# Recognition of a Bacteroidota dihydrofolate reductase by a minibinder

The target was dihydrofolate reductase from Bacteroidota.

Target sequence: MKLSLIVAIAENNVIGKDNKLIWHLPADLKYFKALTMGCPIIMGRKTFDSIGKPLHGRTSVIITRNPNYRQDGCLIAHSLQEATAMLKHEAKAFIIGGEQIYRQAINMVDFLYVTKVHHAFDGDAFFPEIKPDLWEKTFQSDHQPDDKNAYPYSFMVYKRKTISIP

Starting minibinder: QSRFGNAEPVFLAFLEQGFNREEIRQVLSDDEDDFSMSDEEIDELIEELIQYAEEYLRRNPGNEEARKILAVLRELLEERRRRR

Here is the predicted structure of the unmutated complex.
Amino acid sequence: MKLSLIVAIAENNVIGKDNKLIWHLPADLKYFKALTMGCPIIMGRKTFDSIGKPLHGRTSVIITRNPNYRQDGCLIAHSLQEATAMLKHEAKAFIIGGEQIYRQAINMVDFLYVTKVHHAFDGDAFFPEIKPDLWEKTFQSDHQPDDKNAYPYSFMVYKRKTISIP
Amino acid sequence: QSRFGNAEPVFLAFLEQGFNREEIRQVLSDDEDDFSMSDEEIDELIEELIQYAEEYLRRNPGNEEARKILAVLRELLEERRRRR
């Protein structure tokens, strides 16, 4: 299974405040929808609460420590390892947050789909450093603000580097 | 710099994922479940996607998946224009 992580990161590495996304960037939401349609999406319970409902056309997998947690229309896992195990027959899956899930997942995923918002925001959740010796940038697309997207932004894809031993 | 706004990353996502007609339609629908776009914004995105796909195919004329995506985009735009 190809496991990927999707995240939008501000200039100062902020990814959220009070368990919510801080900015409104419709272009990023459309790109997210295009990447994830028809695929499982894995998230922490607080991220699901922020979204409020299962996303159409995607299979929502919610990670929580609560053994009695139930959510109609969603799969429930109690660890990131359990979530990926229940999806092992899927071609691909996406991890969509939040901060605690990202911190675990960055050591497991094959690809990072990063939206860099070129503006600093006050926030309380952060994305870990994307180390250049572990990650190779394979795509970048730069965009100016427009009447619907208030900040400049870039879409970037990183692939995990493989260690080759001759 | 991208000449096509958001169309380049969205089109490349369609190619990379190997999306079928229904998946493309779902991405480009005005269904308000999780993302809000006006009809005008959707039509503009589809027009930009068509322009990017045509440019892509000029540089990659043998790419059958890109050709299929372009055909779907043209059909979707036609359908939407008829719904006045």

Every structure and every verdict on binding described here came from computation, and none was measured experimentally.

## The loop after the binder's second helix

The binder change Asp30→Ser had an essentially neutral predicted effect relative to the parent, the best design up to that point. Neither side chain made a lasting contact with the target, so the charge that was removed had no evident partner. Nearby, binder Phe35 lost touch with target Lys33 without apparent cost. The starting design remained the parent.

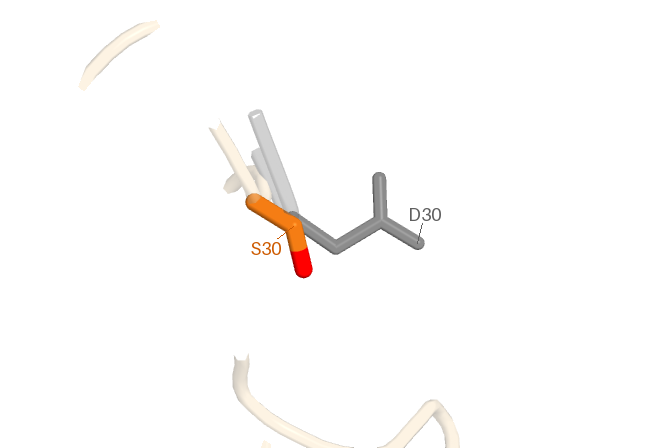
Asp30→Ser, with the old side chain in gray and the new one in orange; target residues, blue in the close-ups, are too distant to be drawn here. Only one of the repeated predictions is pictured each time, with dashes for its possible hydrogen bonds; only those that persist from model to model count as bonds in the text.

## Contacts from the first and third helices

Gln17→Leu, in the binder's first helix, gave a predicted loss and was set aside. The glutamine had rested against target Lys92 and formed a hydrogen bond with it, whereas the mutant could not be placed reliably on the target. Leucine is similar in size but cannot hydrogen-bond through its side chain, which suggests that the amide mattered.

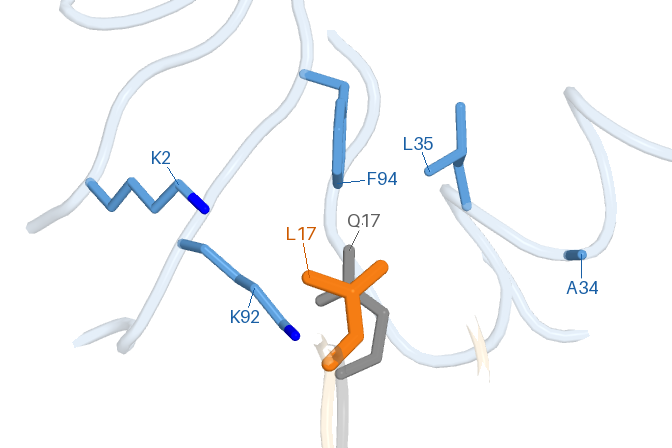
Gln17→Leu, laid onto the parent's pose, with target Lys2, Ala34, Leu35, Lys92 and Phe94.

The Ala13→Leu mutant came out behind in the prediction, and the parent was kept. In the first helix, the alanine's methyl group had fitted against Ala34 and Leu35 of a target helix. With leucine, no convincing bound arrangement emerged. Although the surroundings were nonpolar, the helices probably approached too closely to admit three more carbon atoms.

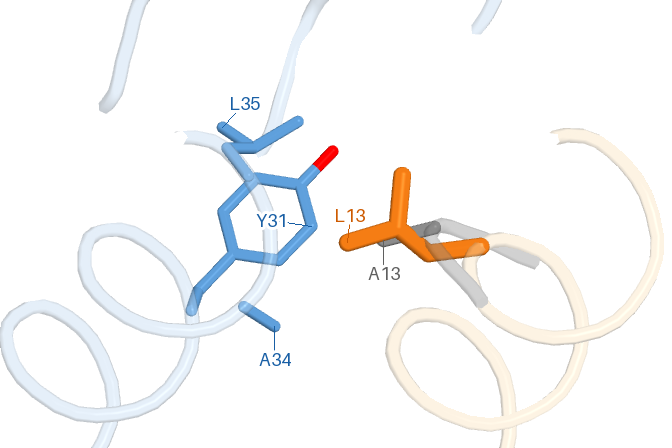
Ala13→Leu beside target Tyr31, Ala34 and Leu35.

For Leu12→Lys, one residue earlier in the binder, the predicted effect was negative. Leucine had lain against Phe139, on a strand of the target, and the mutant's position on the target was uncertain. A charged amino group would be costly to shield from water against that ring, a plausible reason for the loss. The change was discarded.

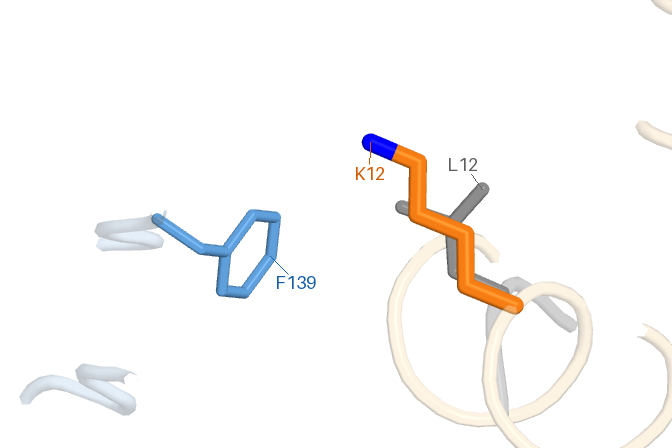
Leu12→Lys beside target Phe139.

A predicted loss followed Glu41→Leu, in the binder's third helix, so the parent stood. The glutamate had formed a salt bridge with Lys148 in a target loop. Leucine offered no charge to pair with it, and the modelled complex became doubtful. This ion pair may have helped to hold the third helix against the target.

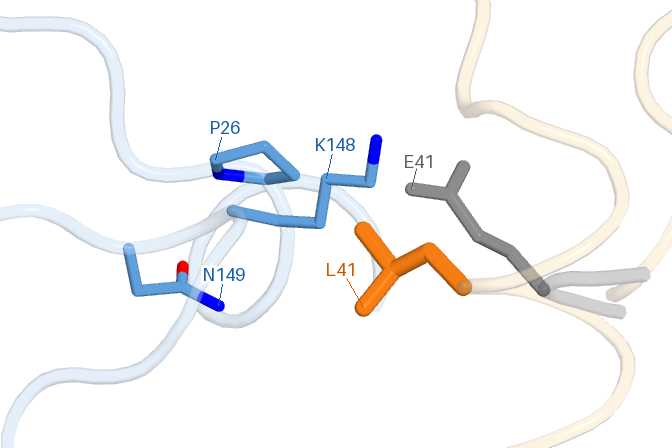
Glu41→Leu with target Pro26, Lys148 and Asn149.

## The first helix and its adjoining loop

The binder change Glu16→Gln produced a predicted gain, and this mutant became the parent. Glutamate had made a salt bridge with target Lys2 and a hydrogen bond with Tyr113, while glutamine only grazed those residues and Leu35. Elsewhere, binder Gln17 gained contact with target Leu35, and binder Glu23 with target Met37 and Gly38. Binder Phe19 and Phe35 lost touch with target Ala34 and Lys33, respectively.

The contacts at position 16 alone did not explain the gain. One possibility is that the carboxylate cost more to remove from water than its salt bridge repaid, and that a neutral amide let the neighbouring residues settle better.

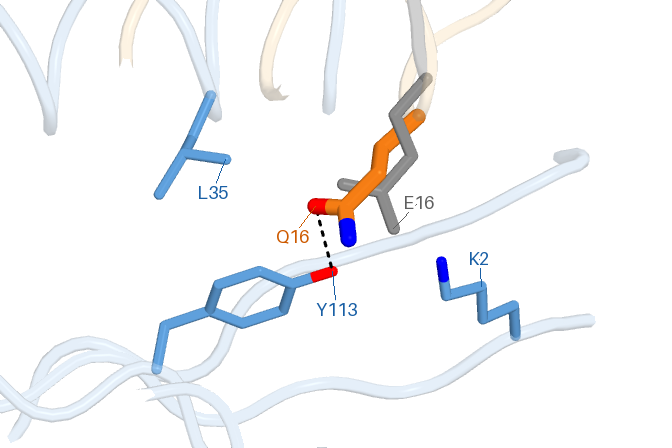
Glu16→Gln with target Lys2, Leu35 and Tyr113.

With Phe14→His, also in the first helix, the predicted loss was large, and the change was dropped. The binder's phenyl ring had covered target Ala34, but the mutant had no dependable placement. Histidine is smaller and much more polar, and so a poorer partner for a methyl group. One contact seems too little to explain so large a loss; the phenylalanine may also have supported the binder's own fold.

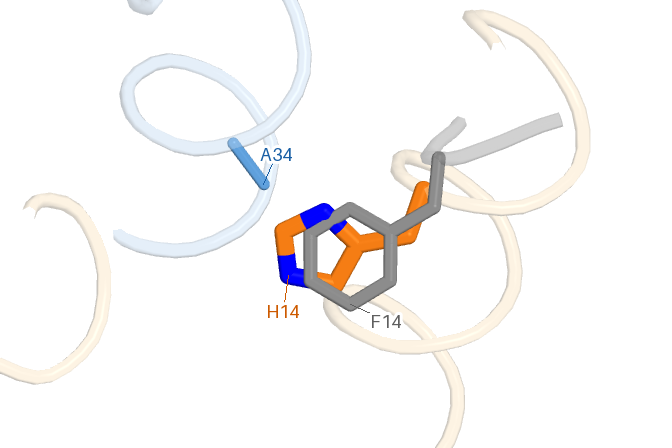
Phe14→His beside target Ala34.

Leu12→Met came out ahead in the prediction and was carried forward alongside Gln16. Like leucine, the binder's methionine lay against target Phe139, and farther away binder Asp31 gained contact with target His56. Methionine is flexible and unbranched, and its sulfur interacts well with aromatic rings, so it may have fitted the same partner more closely. Since lysine, also long and flexible, had fared worse than leucine, an uncharged, hydrophobic side chain appeared to be the requirement.

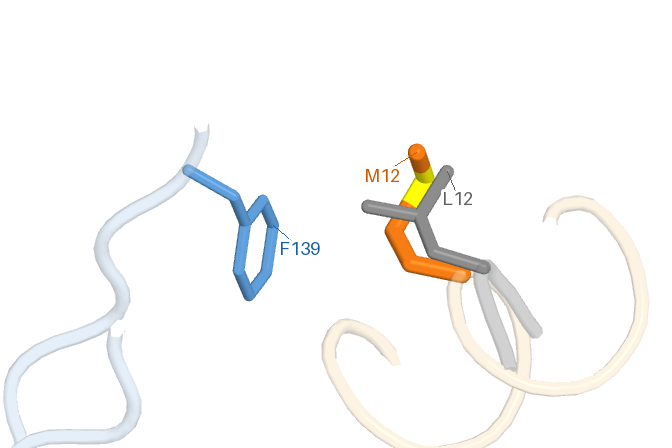
Leu12→Met beside target Phe139.

The predicted effect of Phe19→Lys, in the loop after the binder's first helix, was positive, making this mutant the new parent. By this stage the phenylalanine had no persistent contact with the target. Lysine lay along target Leu35 and donated hydrogen bonds to the backbone of Leu35 and Met37, where a target helix ends. Backbone carbonyls at the end of a helix are good partners for an amino group, and these bonds apparently outweighed the like charge of target Lys92 nearby.

The loop after the binder's second helix also changed its contacts. Ser29 made a backbone hydrogen bond with target Lys33, Asp34 touched the same lysine, and Asp33 replaced Asp31 against target His56.

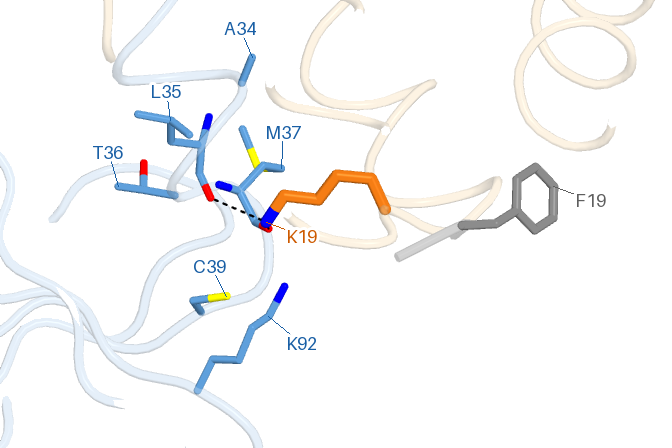
Phe19→Lys with target Ala34, Leu35, Thr36, Met37, Cys39 and Lys92.

Lys19→Val, at the same binder position, brought a predicted loss, and the lysine was retained. Valine merely brushed target Ala34 and could not form the hydrogen bonds to the backbone of Leu35 and Met37. Removing the positive charge near target Lys92 did not compensate. Both nonpolar residues tried here thus trailed lysine, pointing to the value of a long hydrogen-bond donor.

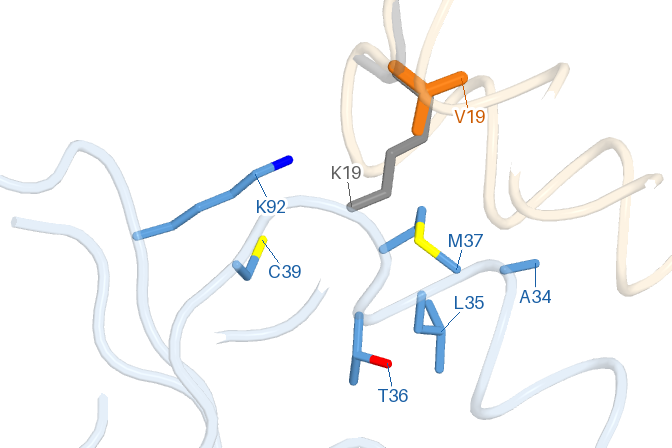
Lys19→Val with target Ala34, Leu35, Thr36, Met37, Cys39 and Lys92.

## Around the target helix and neighbouring strands

Phe35→Leu, in the loop before the binder's third helix, came out level in the prediction and was not adopted. Leucine touched target Leu29 and Lys30 just as phenylalanine had, so an aliphatic side chain seemed to serve as well as a ring. The salt bridge between binder Asp34 and target Arg58 disappeared with no clear net penalty.

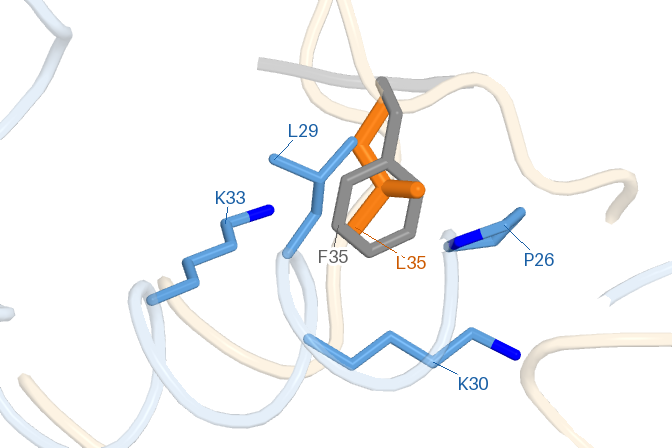
Phe35→Leu with target Pro26, Leu29, Lys30 and Lys33.

Neither a gain nor a loss was predicted for Pro9→Ala, in the binder's first helix, and the parent stayed. Proline had nestled among target Tyr31, His143 and Phe155; alanine kept Tyr31 and Phe155 but no longer reached His143. Binder Asn6 gained a hydrogen bond to the backbone of target Ala27, while binder Val27 lost its backbone bond with target Lys33. Either compact, nonpolar residue appeared to suit this aromatic patch.

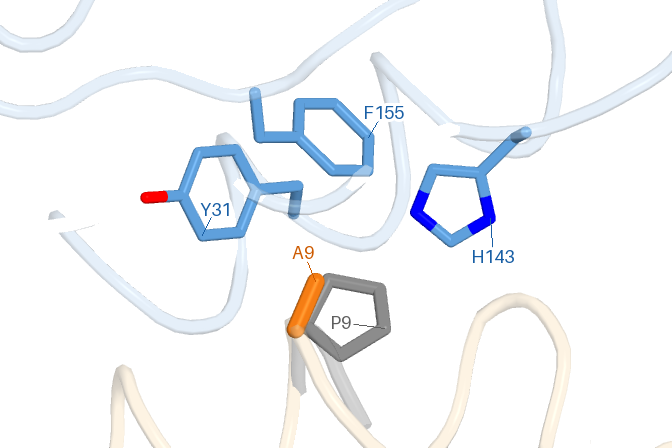
Pro9→Ala with target Tyr31, His143 and Phe155.

Gln26→Ala, in the binder's second helix, left predicted binding about where it was and was not taken up. Both residues touched target Met37. That contact evidently needed only the part of the residue nearest the backbone, with little contribution from the amide.

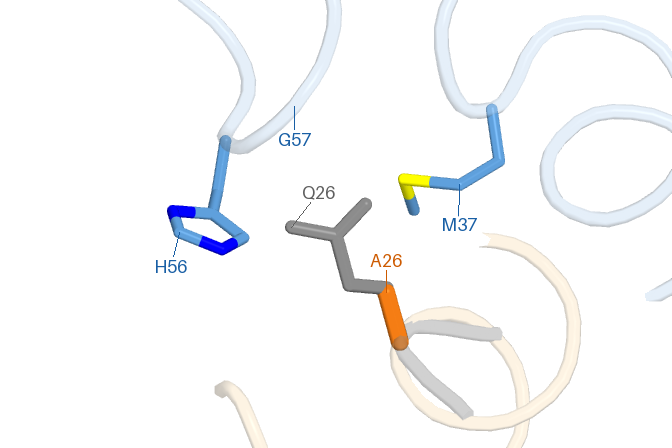
Gln26→Ala with target Met37, His56 and Gly57.

The Ala13→Glu mutant came out far behind in the prediction, and the binder kept its alanine. That residue had touched target Tyr31, Ala34 and Leu35. Glutamate hydrogen-bonded to Tyr31 and still touched Leu35, but lost Ala34. Along the first helix, binder Glu8, Met12 and Gln17 lost their contacts with target Ser141, Phe139 and Leu35, respectively.

A new backbone hydrogen bond between binder Gln26 and target Lys33, and a contact between binder Leu45 and target Lys30, did not make up for this. As with leucine, extra bulk probably displaced the first helix, and a charge in a largely nonpolar site may have added to the cost.

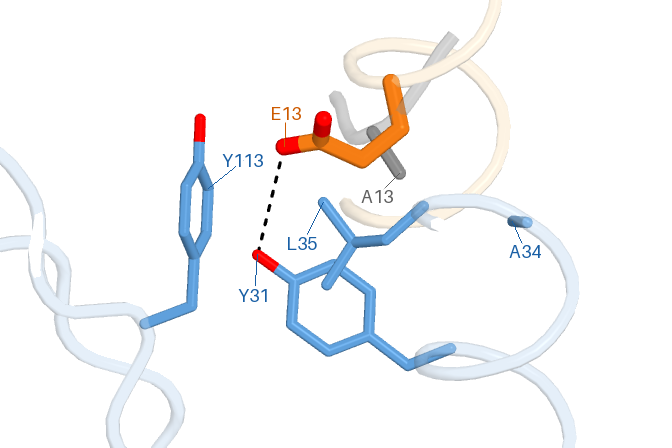
Ala13→Glu with target Tyr31, Ala34, Leu35 and Tyr113.

For Asn6→Gln, near the start of the binder's first helix, the predicted effect was negligible. Asparagine had touched target Ala27 and Lys30. The longer glutamine kept the Ala27 contact and hydrogen-bonded to Lys30, but a bond to a flexible lysine may offer little over bonds to water. The parent was unchanged.

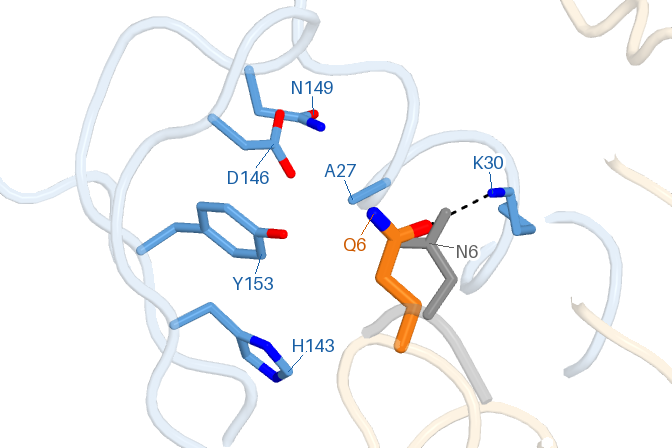
Asn6→Gln with target Ala27, Lys30, His143, Asp146, Asn149 and Tyr153.

## The edges of the interface

Gln1→Met, at the binder's amino terminus, finished even with the parent in the prediction and was not kept. Glutamine had touched target Gln144, whereas methionine found no regular partner, and binder Asp33 also lost a contact with target His56. Chain ends are often mobile, which could explain why the terminal contact counted for little.

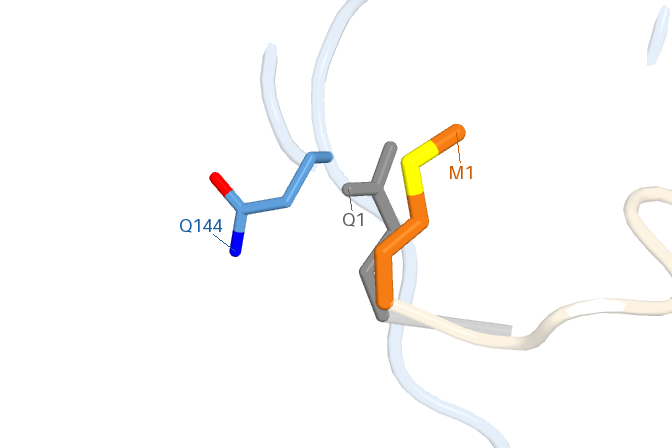
Gln1→Met beside target Gln144.

No appreciable predicted gain or loss came from Glu8→Gly, in the binder's first helix, and the parent was retained. The change removed a hydrogen bond to target Ser141 and put no contact in its place. That bond seemed dispensable, perhaps because water could satisfy both partners about as well.

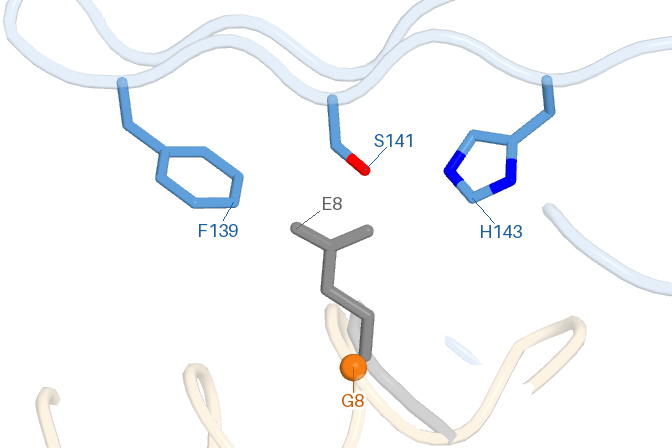
Glu8→Gly with target Phe139, Ser141 and His143.

The predicted effect of Asp33→Tyr, in the loop after the binder's second helix, was roughly neutral, so the aspartate stayed. It had touched target Lys53 and His56, forming a salt bridge with the former and a hydrogen bond to the backbone of the latter. Tyrosine instead lay against target Ile51, Lys53 and Leu55. Hydrophobic contact appeared to replace the polar bonds at about equal value.

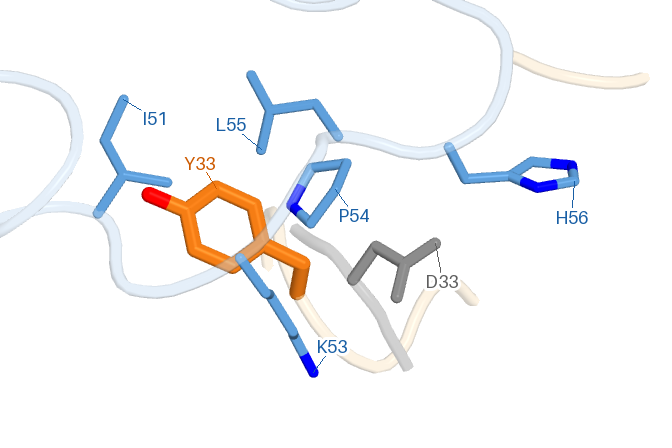
Asp33→Tyr with target Ile51, Lys53, Pro54, Leu55 and His56.

## The complete interface

The best design overall combined Glu16→Gln, Leu12→Met and Phe19→Lys. It came out far ahead of the starting design in the prediction, and its interface was modelled with confidence.

Final minibinder: QSRFGNAEPVFMAFLQQGKNREEIRQVLSDDEDDFSMSDEEIDELIEELIQYAEEYLRRNPGNEEARKILAVLRELLEERRRRR

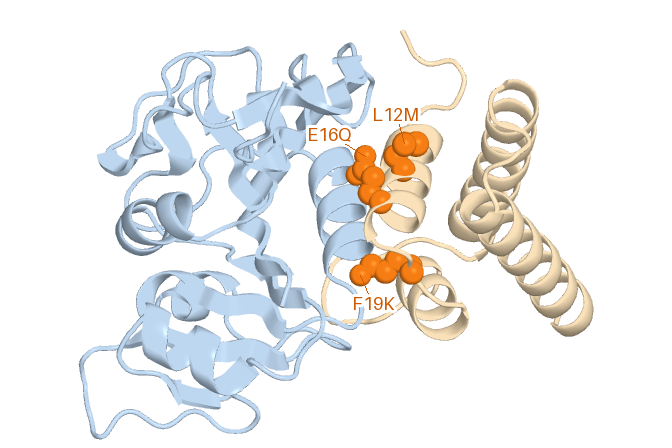
The whole final complex, with the target in pale blue, the binder in pale orange and the side chains that differ from the start as orange spheres.

## What the target asked of a binder

The predictions favored a close fit of the binder's first helix against target Tyr31, Ala34, Leu35 and Phe139. Binder position 13 needed a small side chain, with alanine preferred to leucine and glutamate. Position 14 favored phenylalanine over histidine, and position 12 a hydrophobic residue against target Phe139, with methionine the best of those tried.

Among the polar contacts, the predictions favored neutral glutamine over glutamate at binder position 16. They also favored Gln17, which in the final design hydrogen-bonded to target Lys92 and Tyr113 and touched Leu35 and Phe94. Position 19 did best with a lysine reaching the backbone of target Leu35 and Met37, and position 41 with a glutamate paired with target Lys148.

Binder positions 1, 6, 8, 9, 26, 30, 33 and 35 each tolerated the one substitution tried, without a predicted gain. The changes to avoid, by these predictions, were bulk at position 13, a polar ring at 14, positive charge at 12, and nonpolar replacements for the polar side chains at 17, 19 and 41.